Q: What chemical problem does this site pose?

A: The target is a TLDc domain-containing protein from Rhizophagus irregularis. Its site is a sheet rich in greasy and aromatic side chains, with acidic and basic residues scattered among them and around the edge. A binder has to cover the greasy part while placing its own charges beside suitable partners. The starting binder is a 63-residue minibinder.

Q: How should the steps be read?

A: Each step tries one or two mutations on the template, the best design so far. None of this has been checked at the bench; structures and outcomes alike are a model's predictions.

Target sequence: MNNPYEFKLILRGSRYGFSPRKFHKICDYQPHTISIIKVKDSDEIFGGYNPIIWKSDHGSFGTTKDSFIFSFKNKENVEENILSRAKYEEYAICNDSNFGSAFGCYEFVLCGGDNMGAETVCYGSVGEFSKSSVEEYEVFQIMNN

Starting binder sequence: MPRRPRTLLDRLAREDGIRPLPGDSPSKIIFEMPAEFLDEDIRRSPRVTPLPDGRVRLVLEAR

Backbone model:
Amino acid sequence: MNNPYEFKLILRGSRYGFSPRKFHKICDYQPHTISIIKVKDSDEIFGGYNPIIWKSDHGSFGTTKDSFIFSFKNKENVEENILSRAKYEEYAICNDSNFGSAFGCYEFVLCGGDNMGAETVCYGSVGEFSKSSVEEYEVFQIMNN
Amino acid sequence: MPRRPRTLLDRLAREDGIRPLPGDSPSKIIFEMPAEFLDEDIRRSPRVTPLPDGRVRLVLEAR
Repeated sequence: MNNPYEFKLILRGSRYGFSPRKFHKICDYQPHTISIIKVKDSDEIFGGYNPIIWKSDHGSFGTTKDSFIFSFKNKENVEENILSRAKYEEYAICNDSNFGSAFGCYEFVLCGGDNMGAETVCYGSVGEFSKSSVEEYEVFQIMNN
Repeated sequence: MPRRPRTLLDRLAREDGIRPLPGDSPSKIIFEMPAEFLDEDIRRSPRVTPLPDGRVRLVLEAR
């Protein structure tokens, strides 16, 4: 199983800060990123995959059919989606300098603002979390060795 | 002397049995996990392959 690609950690919130400014400094114009958070005092992990780039705009959107968001809670049954692809590709990625990783129309925000995952227009809901509940925030990039 | 702290991806694999793997391109991501982590609708997808020992492989490819 020889695979030249690996997940390279490019941002860790506990080290570089949980601010959108730090996110954009590292992640702007970087394609194929996975953003992931861990909720405090919980086994909840939330994340999303952006196959295109991030930008420091003022509420623009990246269009893609191939992004998705996910939540891995525990092995127990849940009523919400584990993984969701964008229903409306035009709003798949949210590019706003006041937020880090964000998907849909501010529906699923991993950094910066309040998490609005319960109001899902572009994606199906994978669950909710509060920004104050984030223990760790990491961004990986899929890269060739 | 290793200086790399554990990542959330490492933790996901160790604590929840959910193993994310890169595919054979930057546009392909693989998740191997216990089957109960996927809803029945997703498990019926052609992107999902059963594995031995009650696990599944979910292949996601962006194009």

## Step 1: F31N with R47E

Q: In the template, the binder's Phe31, on a strand, packs against the target's Phe72, and its loop residue Arg47 sits near the target's Arg85, like charge facing like. Is it true, as my colleague thinks, that the F31N, R47E variant is predicted to bind more poorly than the template? I would value your opinion.

A: Yes, your colleague is right, and the predicted loss is large. The template stays. Neither new side chain is placed reliably, so contacts explain little. Polar Asn probably cannot replace Phe against an aromatic partner, but the two mutations came together and the blame cannot be divided.

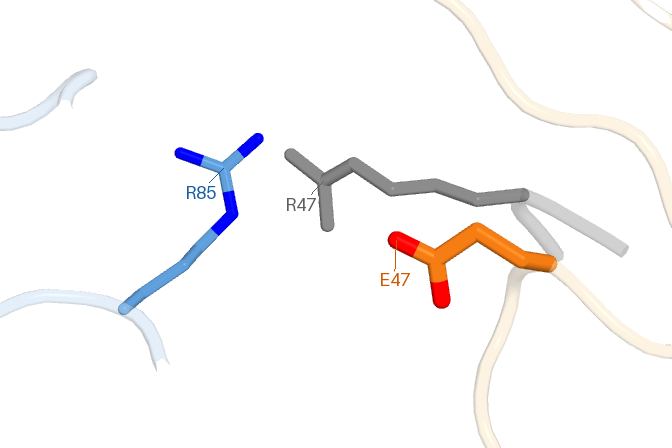
R47E, with the old side chain in gray, the new one in orange and the target's Arg85 in blue; the variant is laid onto the earlier design's pose. These views use one predicted model apiece and draw its polar contacts as dashes; the discussion ignores those that don't recur across predictions.

## Step 2: S27N

Q: The binder's Ser27, in a loop, only grazes the target's His32 and Tyr49. In which direction is S27N predicted to push binding?

A: Upward, plainly, and S27N joins the template. Asn27 now packs against the target's Tyr49 and Asp66 and hydrogen-bonds to both, while the binder's Pro22 loses its packing on Glu6. The likely reason is that the longer, polar Asn reaches partners that Ser could not.

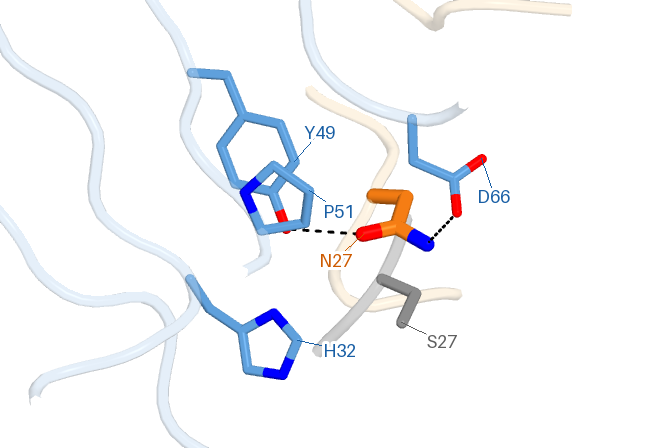
S27N beside the target's His32, Tyr49, Pro51 and Asp66.

## Step 3: R6E with R47E

Q: The binder's Arg6, in a loop, gives the target's Arg12 a backbone hydrogen bond. Arg47 now has a salt bridge to the target's Glu79 and packs on Leu83, but still lies near Arg85. Would R6E plus R47E be a predicted gain or a loss?

A: A gain, a plain one, and both mutations are carried forward. Glu6 keeps the backbone bond, and Glu47 forms a salt bridge with the target's Arg85. Swapping a like charge for an opposite one probably helps, though R6E's share is unknown. Since R47E also appeared in step 1, suspicion there shifts towards F31N, without proof.

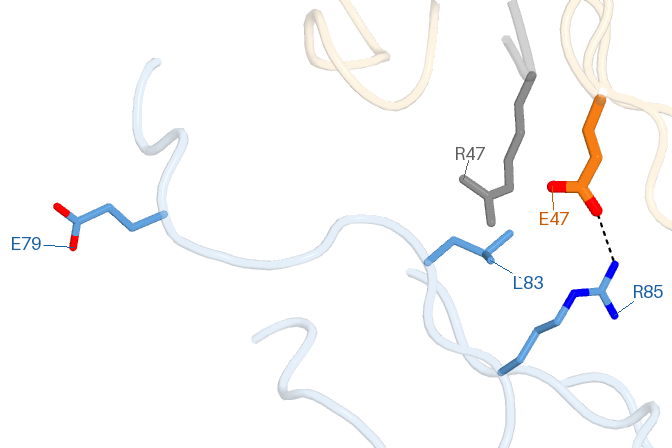
R47E beside the target's Glu79, Leu83 and Arg85.

## Step 4: L8F

Q: The binder's Leu8, on the first helix, packs among the target's Ile36, Ile37, Lys38, Glu136 and Glu138, and its backbone hydrogen-bonds to Glu138. I would appreciate it if you could let me know whether L8F is predicted to improve or spoil binding.

A: It is predicted to spoil it, badly, so the template keeps Leu8. Phe8 still packs on most of these residues but loses Ile37 and the backbone bond, and the binder's Arg11 no longer packs on Lys38. The bulkier ring probably fits this spot less well.

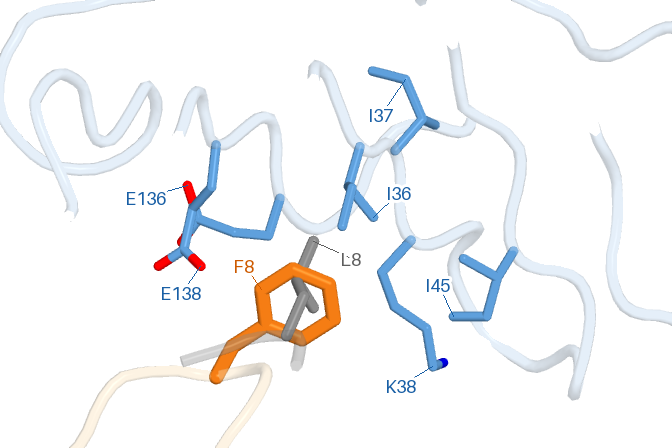
L8F beside the target's Ile36, Ile37, Lys38, Ile45, Glu136 and Glu138.

## Step 5: T7E

Q: The binder's Thr7, in the loop before the helix, packs on the target's Phe140. Characterise the predicted binding outcome of T7E.

A: Impaired binding, by a wide margin; Thr7 stays in the template. The model gives no dependable position for Glu7, so no new contacts can be read. A charged side chain is probably a poor replacement for a small one resting on an aromatic ring.

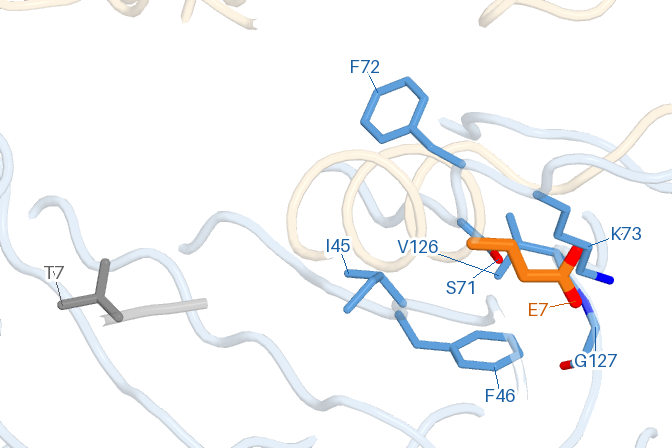
T7E, laid onto the earlier design's pose, with the target's Ile45, Phe46, Ser71, Phe72, Lys73, Val126 and Gly127.

## Step 6: L8K

Q: Leu8 returns, with its greasy contacts to the target's Ile36 and Ile37, its packing on Lys38, Glu136 and Glu138, and its backbone bond to Glu138. Quick sanity check on L8K: predicted gain, loss, or wash?

A: Loss, and a large one. The template is unchanged. Lys8 has no trustworthy placement. Acidic neighbours might seem to invite a Lys, but the likelier story is that a charge sits badly against the two isoleucines and near the target's own Lys38.

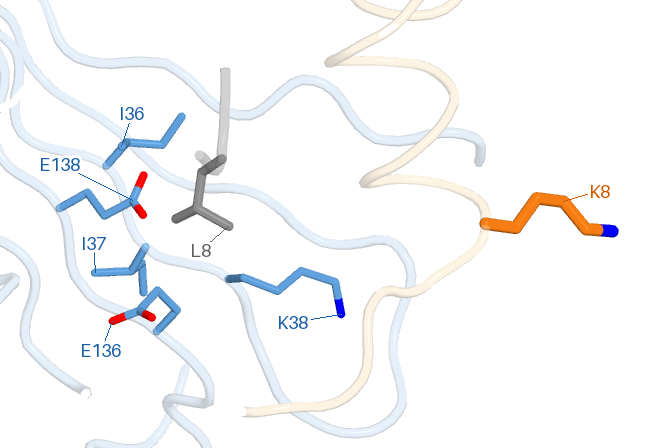
L8K, laid onto the earlier design's pose, with the target's Ile36, Ile37, Lys38, Glu136 and Glu138.

## Step 7: L9Y

Q: The binder's Leu9, next along the helix, packs on the target's Phe7, Ile36 and Phe140. Is it true, as my colleague thinks, that the L9Y variant is predicted to bind more poorly than the template? I would value your opinion.

A: Yes, your colleague is right: the prediction is plainly worse, and Leu9 stays. Tyr9 touches the same three residues. Elsewhere, the binder's Pro20 loses Phe7 and its Ile29 loses Ile142, while Asn27 and Leu60 gain contacts. The larger ring may disturb the surrounding packing, but the contacts do not settle it.

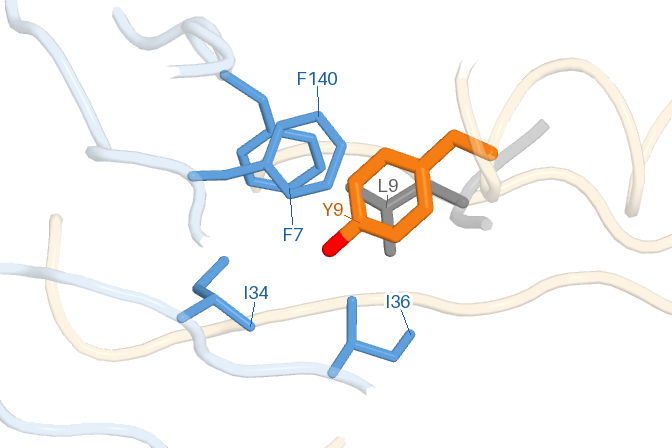
L9Y beside the target's Phe7, Ile34, Ile36 and Phe140.

## Step 8: E6D

Q: The binder's Glu6 touches the target through its backbone, which hydrogen-bonds to Arg12. In which direction is E6D predicted to push binding?

A: Downward, plainly, so Glu6 stays. Asp6 has the same charge and keeps the same backbone bond. The only recorded loss is the packing of the binder's Arg11 on the target's Lys38, which is too little to explain the result.

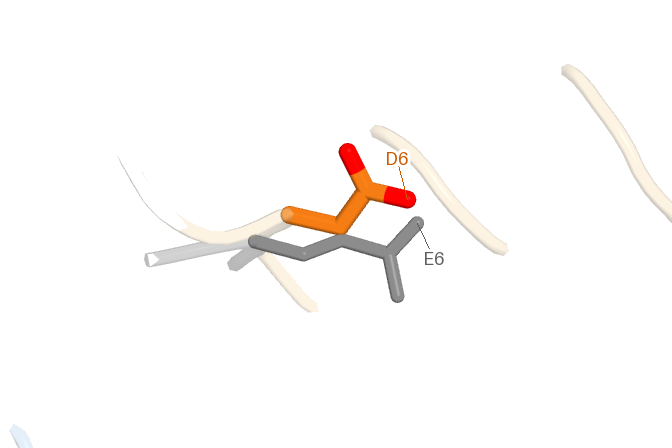
E6D, with no target residue close enough to be drawn.

## Step 9: P22S

Q: The binder's Pro22, at a strand edge, packs on the target's Tyr5, Glu6 and Phe7, and its backbone hydrogen-bonds to Asn3. Would P22S be a predicted gain or a loss?

A: Neither one; the two are predicted to be about equal, and the template keeps Pro22. Ser22 retains the backbone bond, and its side chain adds hydrogen bonds to Asn3 and to the backbone of Tyr5, but packing on Glu6 disappears. New polar contacts probably offset the lost packing.

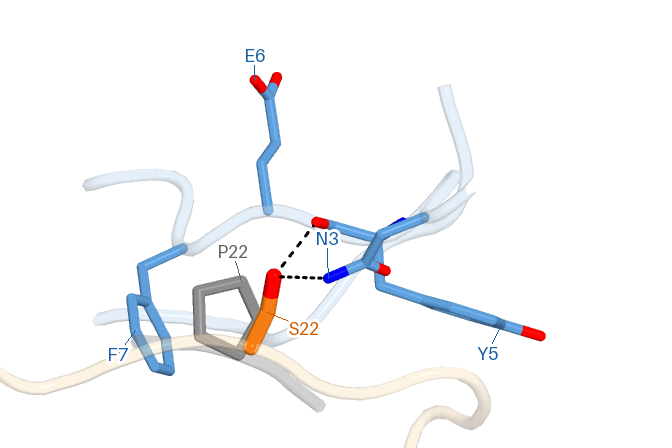
P22S beside the target's Asn3, Tyr5, Glu6 and Phe7.

## Step 10: T7Y

Q: Thr7 again, packed on the target's Phe140. I would appreciate it if you could let me know whether T7Y is predicted to improve or spoil binding.

A: It is predicted to spoil it, severely, and Thr7 remains. Yet Tyr7 touches more of the target: Leu9 and Arg12 as well as Phe140. The contacts therefore do not explain the loss; perhaps the spot has no comfortable room for a side chain this large.

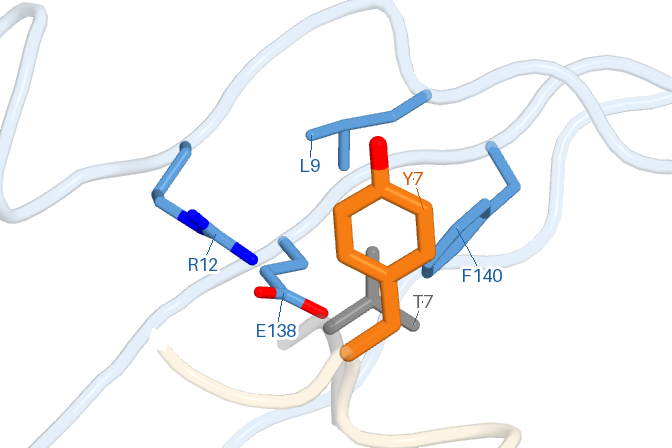
T7Y beside the target's Leu9, Arg12, Glu138 and Phe140.

## Step 11: F37R

Q: The binder's Phe37, in a loop, packs on the target's Phe72, Lys73 and Asn74. Characterise the predicted binding outcome of F37R.

A: Improved binding, plainly, and F37R enters the template. Oddly, Arg37 makes only faint contact with the target's Phe72, Lys73 and Ile82. Elsewhere, the binder's Arg63 gains a hydrogen bond to the backbone of Lys65, while Pro20 lets go of Phe7. The direct contacts do not account for the gain.

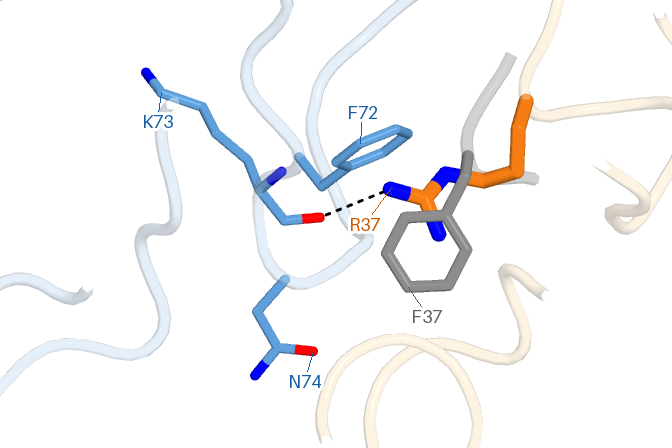
F37R beside the target's Phe72, Lys73 and Asn74.

## Step 12: E15M

Q: The binder's Glu15, on the helix, lies near the target's Asp43, two negative charges together. Quick sanity check on E15M: predicted gain, loss, or wash?

A: Loss, a plain one, so Glu15 stays. Met15 removes the like-charge pair but barely meets Asp43. The binder's Arg11 trades its salt bridge with the target's Glu135 for one with Asp43, and Pro20 regains Phe7. That rearranged charge pairing may be the cost, though this is uncertain.

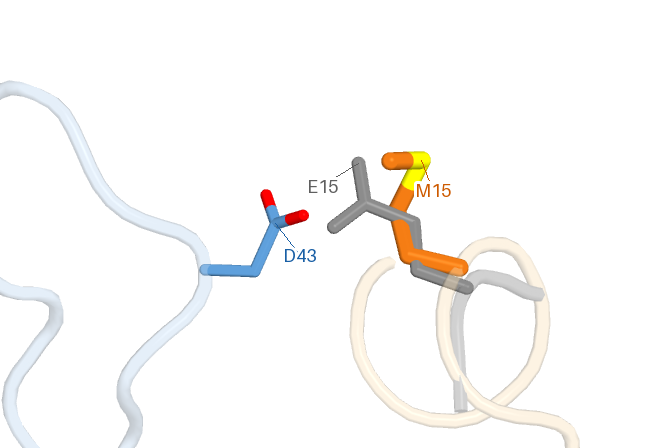
E15M beside the target's Asp43.

## Step 13: A62E

Q: The binder's Ala62, in a loop near the chain end, just brushes the target's Asp66. Is it true, as my colleague thinks, that the A62E variant is predicted to bind more poorly than the template? I would value your opinion.

A: No, predicted binding is comparable, and the template keeps Ala62. Glu62 packs on Asp66 but brings a like charge beside it. Extra contact and repulsion plausibly cancel.

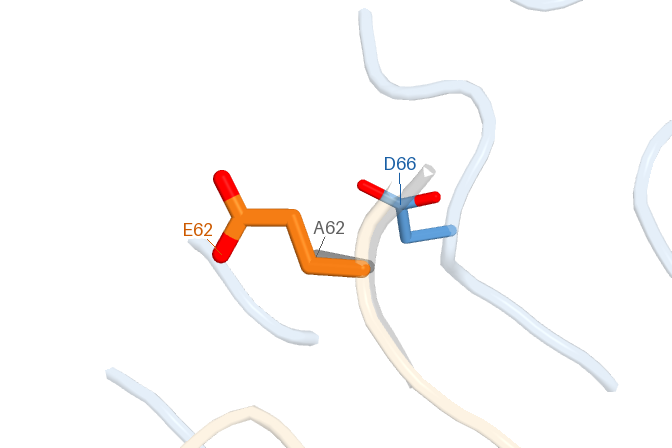
A62E beside the target's Asp66.

## Step 14: E47Q with L58A

Q: The binder's Glu47 holds its salt bridge to the target's Arg85, and strand residue Leu58 lightly touches Leu83. In which direction are E47Q and L58A together predicted to push binding?

A: Downward, and far. The template is kept. Neither new residue holds a steady contact with the target, and Arg63 loses its bond to Lys65's backbone, although the binder's Pro20, Leu38 and Ile42 gain packing. Neutral Gln cannot form the salt bridge, a probable cost, but L58A's share cannot be separated.

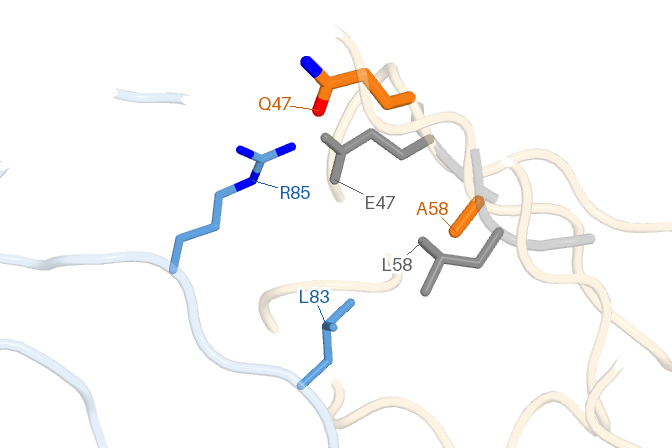
E47Q and L58A beside the target's Leu83 and Arg85.

## Step 15: I29L

Q: The binder's Ile29, on a strand, packs on the target's Tyr49, Phe68 and Ile142. Would I29L be a predicted gain or a loss?

A: A loss, plain in size, so Ile29 stays. Leu29 keeps Phe68 but exchanges Tyr49 and Ile142 for Phe7 and Ile34. The binder's Phe31 also loses Phe68, and Arg63 its bond to Lys65's backbone. Both side chains are greasy, so the difference probably lies in shape.

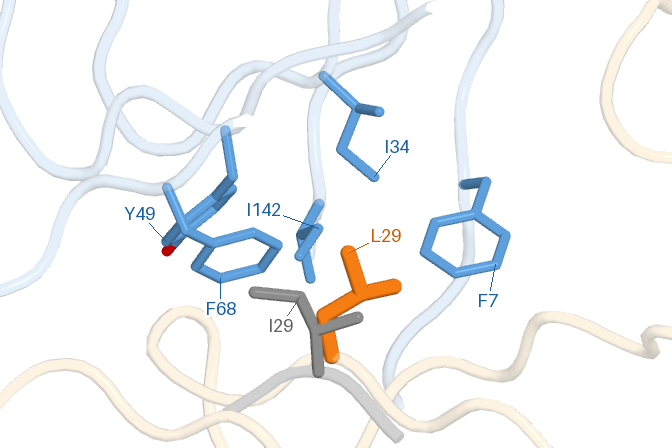
I29L beside the target's Phe7, Ile34, Tyr49, Phe68 and Ile142.

## Step 16: P26G

Q: The binder's Pro26, in a loop, packs on the target's Tyr5 and His32, with a backbone hydrogen bond to Tyr49. I would appreciate it if you could let me know whether P26G is predicted to improve or spoil binding.

A: It is predicted to spoil it, plainly, and Pro26 is retained. Gly26 keeps the backbone bond to Tyr49 and adds one to His32, but the packing on both rings goes. With no side chain, Gly probably cannot replace that greasy cover.

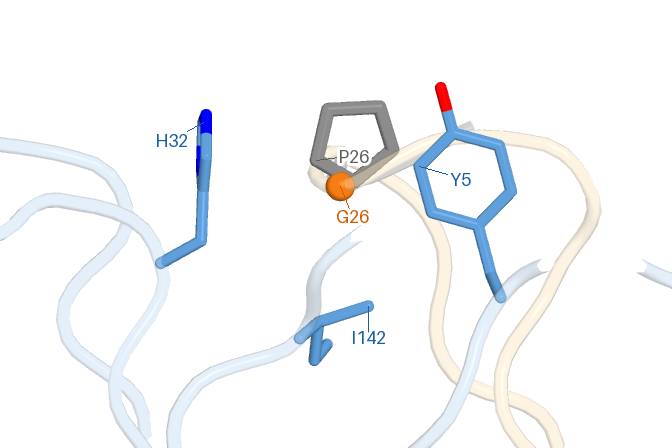
P26G beside the target's Tyr5, His32 and Ile142.

## Step 17: D24Y

Q: The binder's Asp24, in a loop, barely meets the target's Asn3 and Tyr5. Characterise the predicted binding outcome of D24Y.

A: Impaired binding, heavily so; Asp24 stays. Tyr24 packs on the target's Asn2, Asn3 and Pro4, and Pro20 regains Phe7, while Arg63 loses its bond to Lys65's backbone. More contact comes with a worse prediction, and the contacts give no clear reason.

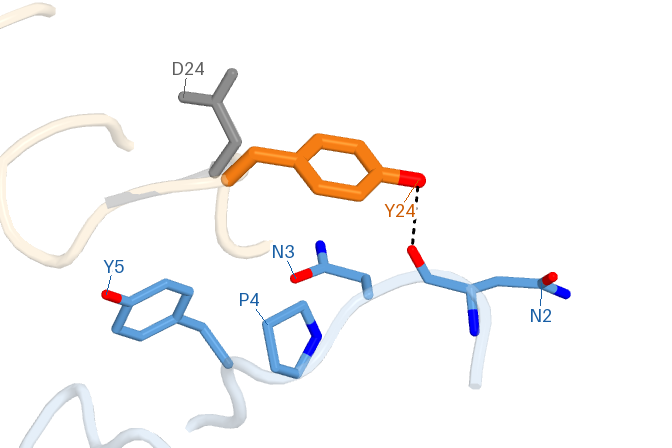
D24Y beside the target's Asn2, Asn3, Pro4 and Tyr5.

## Step 18: E47R

Q: Glu47 is once more in its salt bridge with the target's Arg85. Quick sanity check on E47R: predicted gain, loss, or wash?

A: Loss, and a large one, so the template stands. Arg47 packs on the target's Leu83, but the salt bridge is gone, and Arg63 loses its backbone bonds with Lys65 and Asp66. Placing positive charge near Arg85 again is the likely fault.

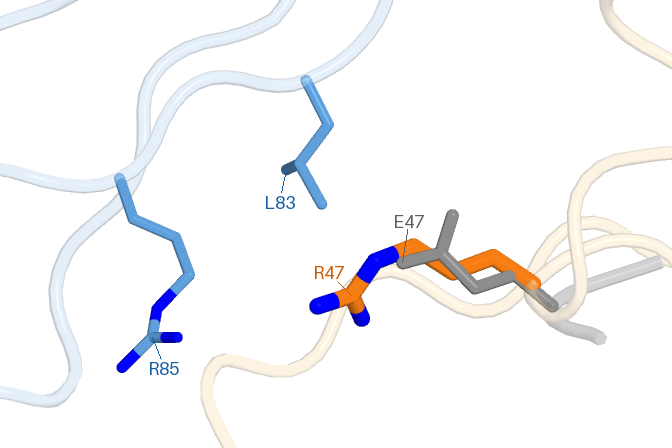
E47R beside the target's Leu83 and Arg85, with the old binder laid onto the new pose.

## The design that remains

Q: Which design is best overall?

A: The template after step 11, carrying S27N, R6E, R47E and F37R. It is predicted to be far better than the starting binder.

Final binder sequence: MPRRPETLLDRLAREDGIRPLPGDSPNKIIFEMPAERLDEDIRRSPEVTPLPDGRVRLVLEAR

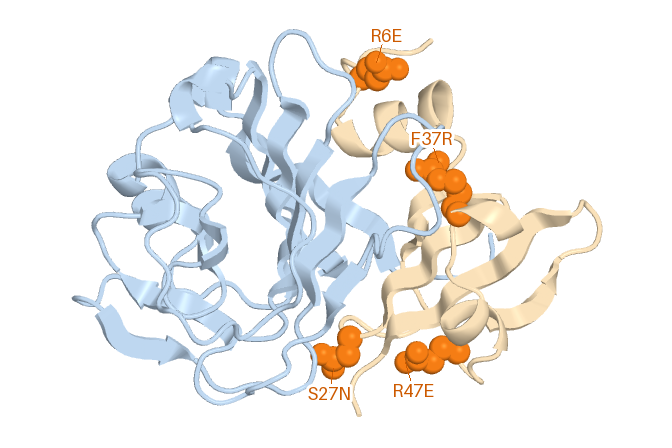
The whole final complex, target in pale blue and binder in pale orange, with the side chains that differ from the start as orange spheres.

## What this target wants

Q: Which positions carry the interface, and what does each need?

A: The predictions favor a greasy core. Leu8 and Leu9 cover the target's isoleucines and Phe140, and every replacement tried there lost. Ile29 and Pro26 also beat their single alternatives. Phe31 packs on Phe68, Phe70 and Phe72, though its only test was paired. Leu12, Ile18 and Leu60 contribute packing but were never varied.

Around that core, charges should be matched. Position 47 favors Glu opposite the target's Arg85; Arg scored worse, and Gln did so alongside L58A. Arg11 pairs with Glu135 and Arg63 with Asp66, both untested directly. At position 27, Asn is favored over Ser.

Q: What should be avoided?

A: The predictions disfavor a charge or a larger ring at positions 7 and 8, and like charges facing Arg85. They also warn against counting contacts: T7Y and D24Y gained them and fell far behind, while F37R lost packing and improved. Pro22 and Ala62 tolerated the one change tried at each.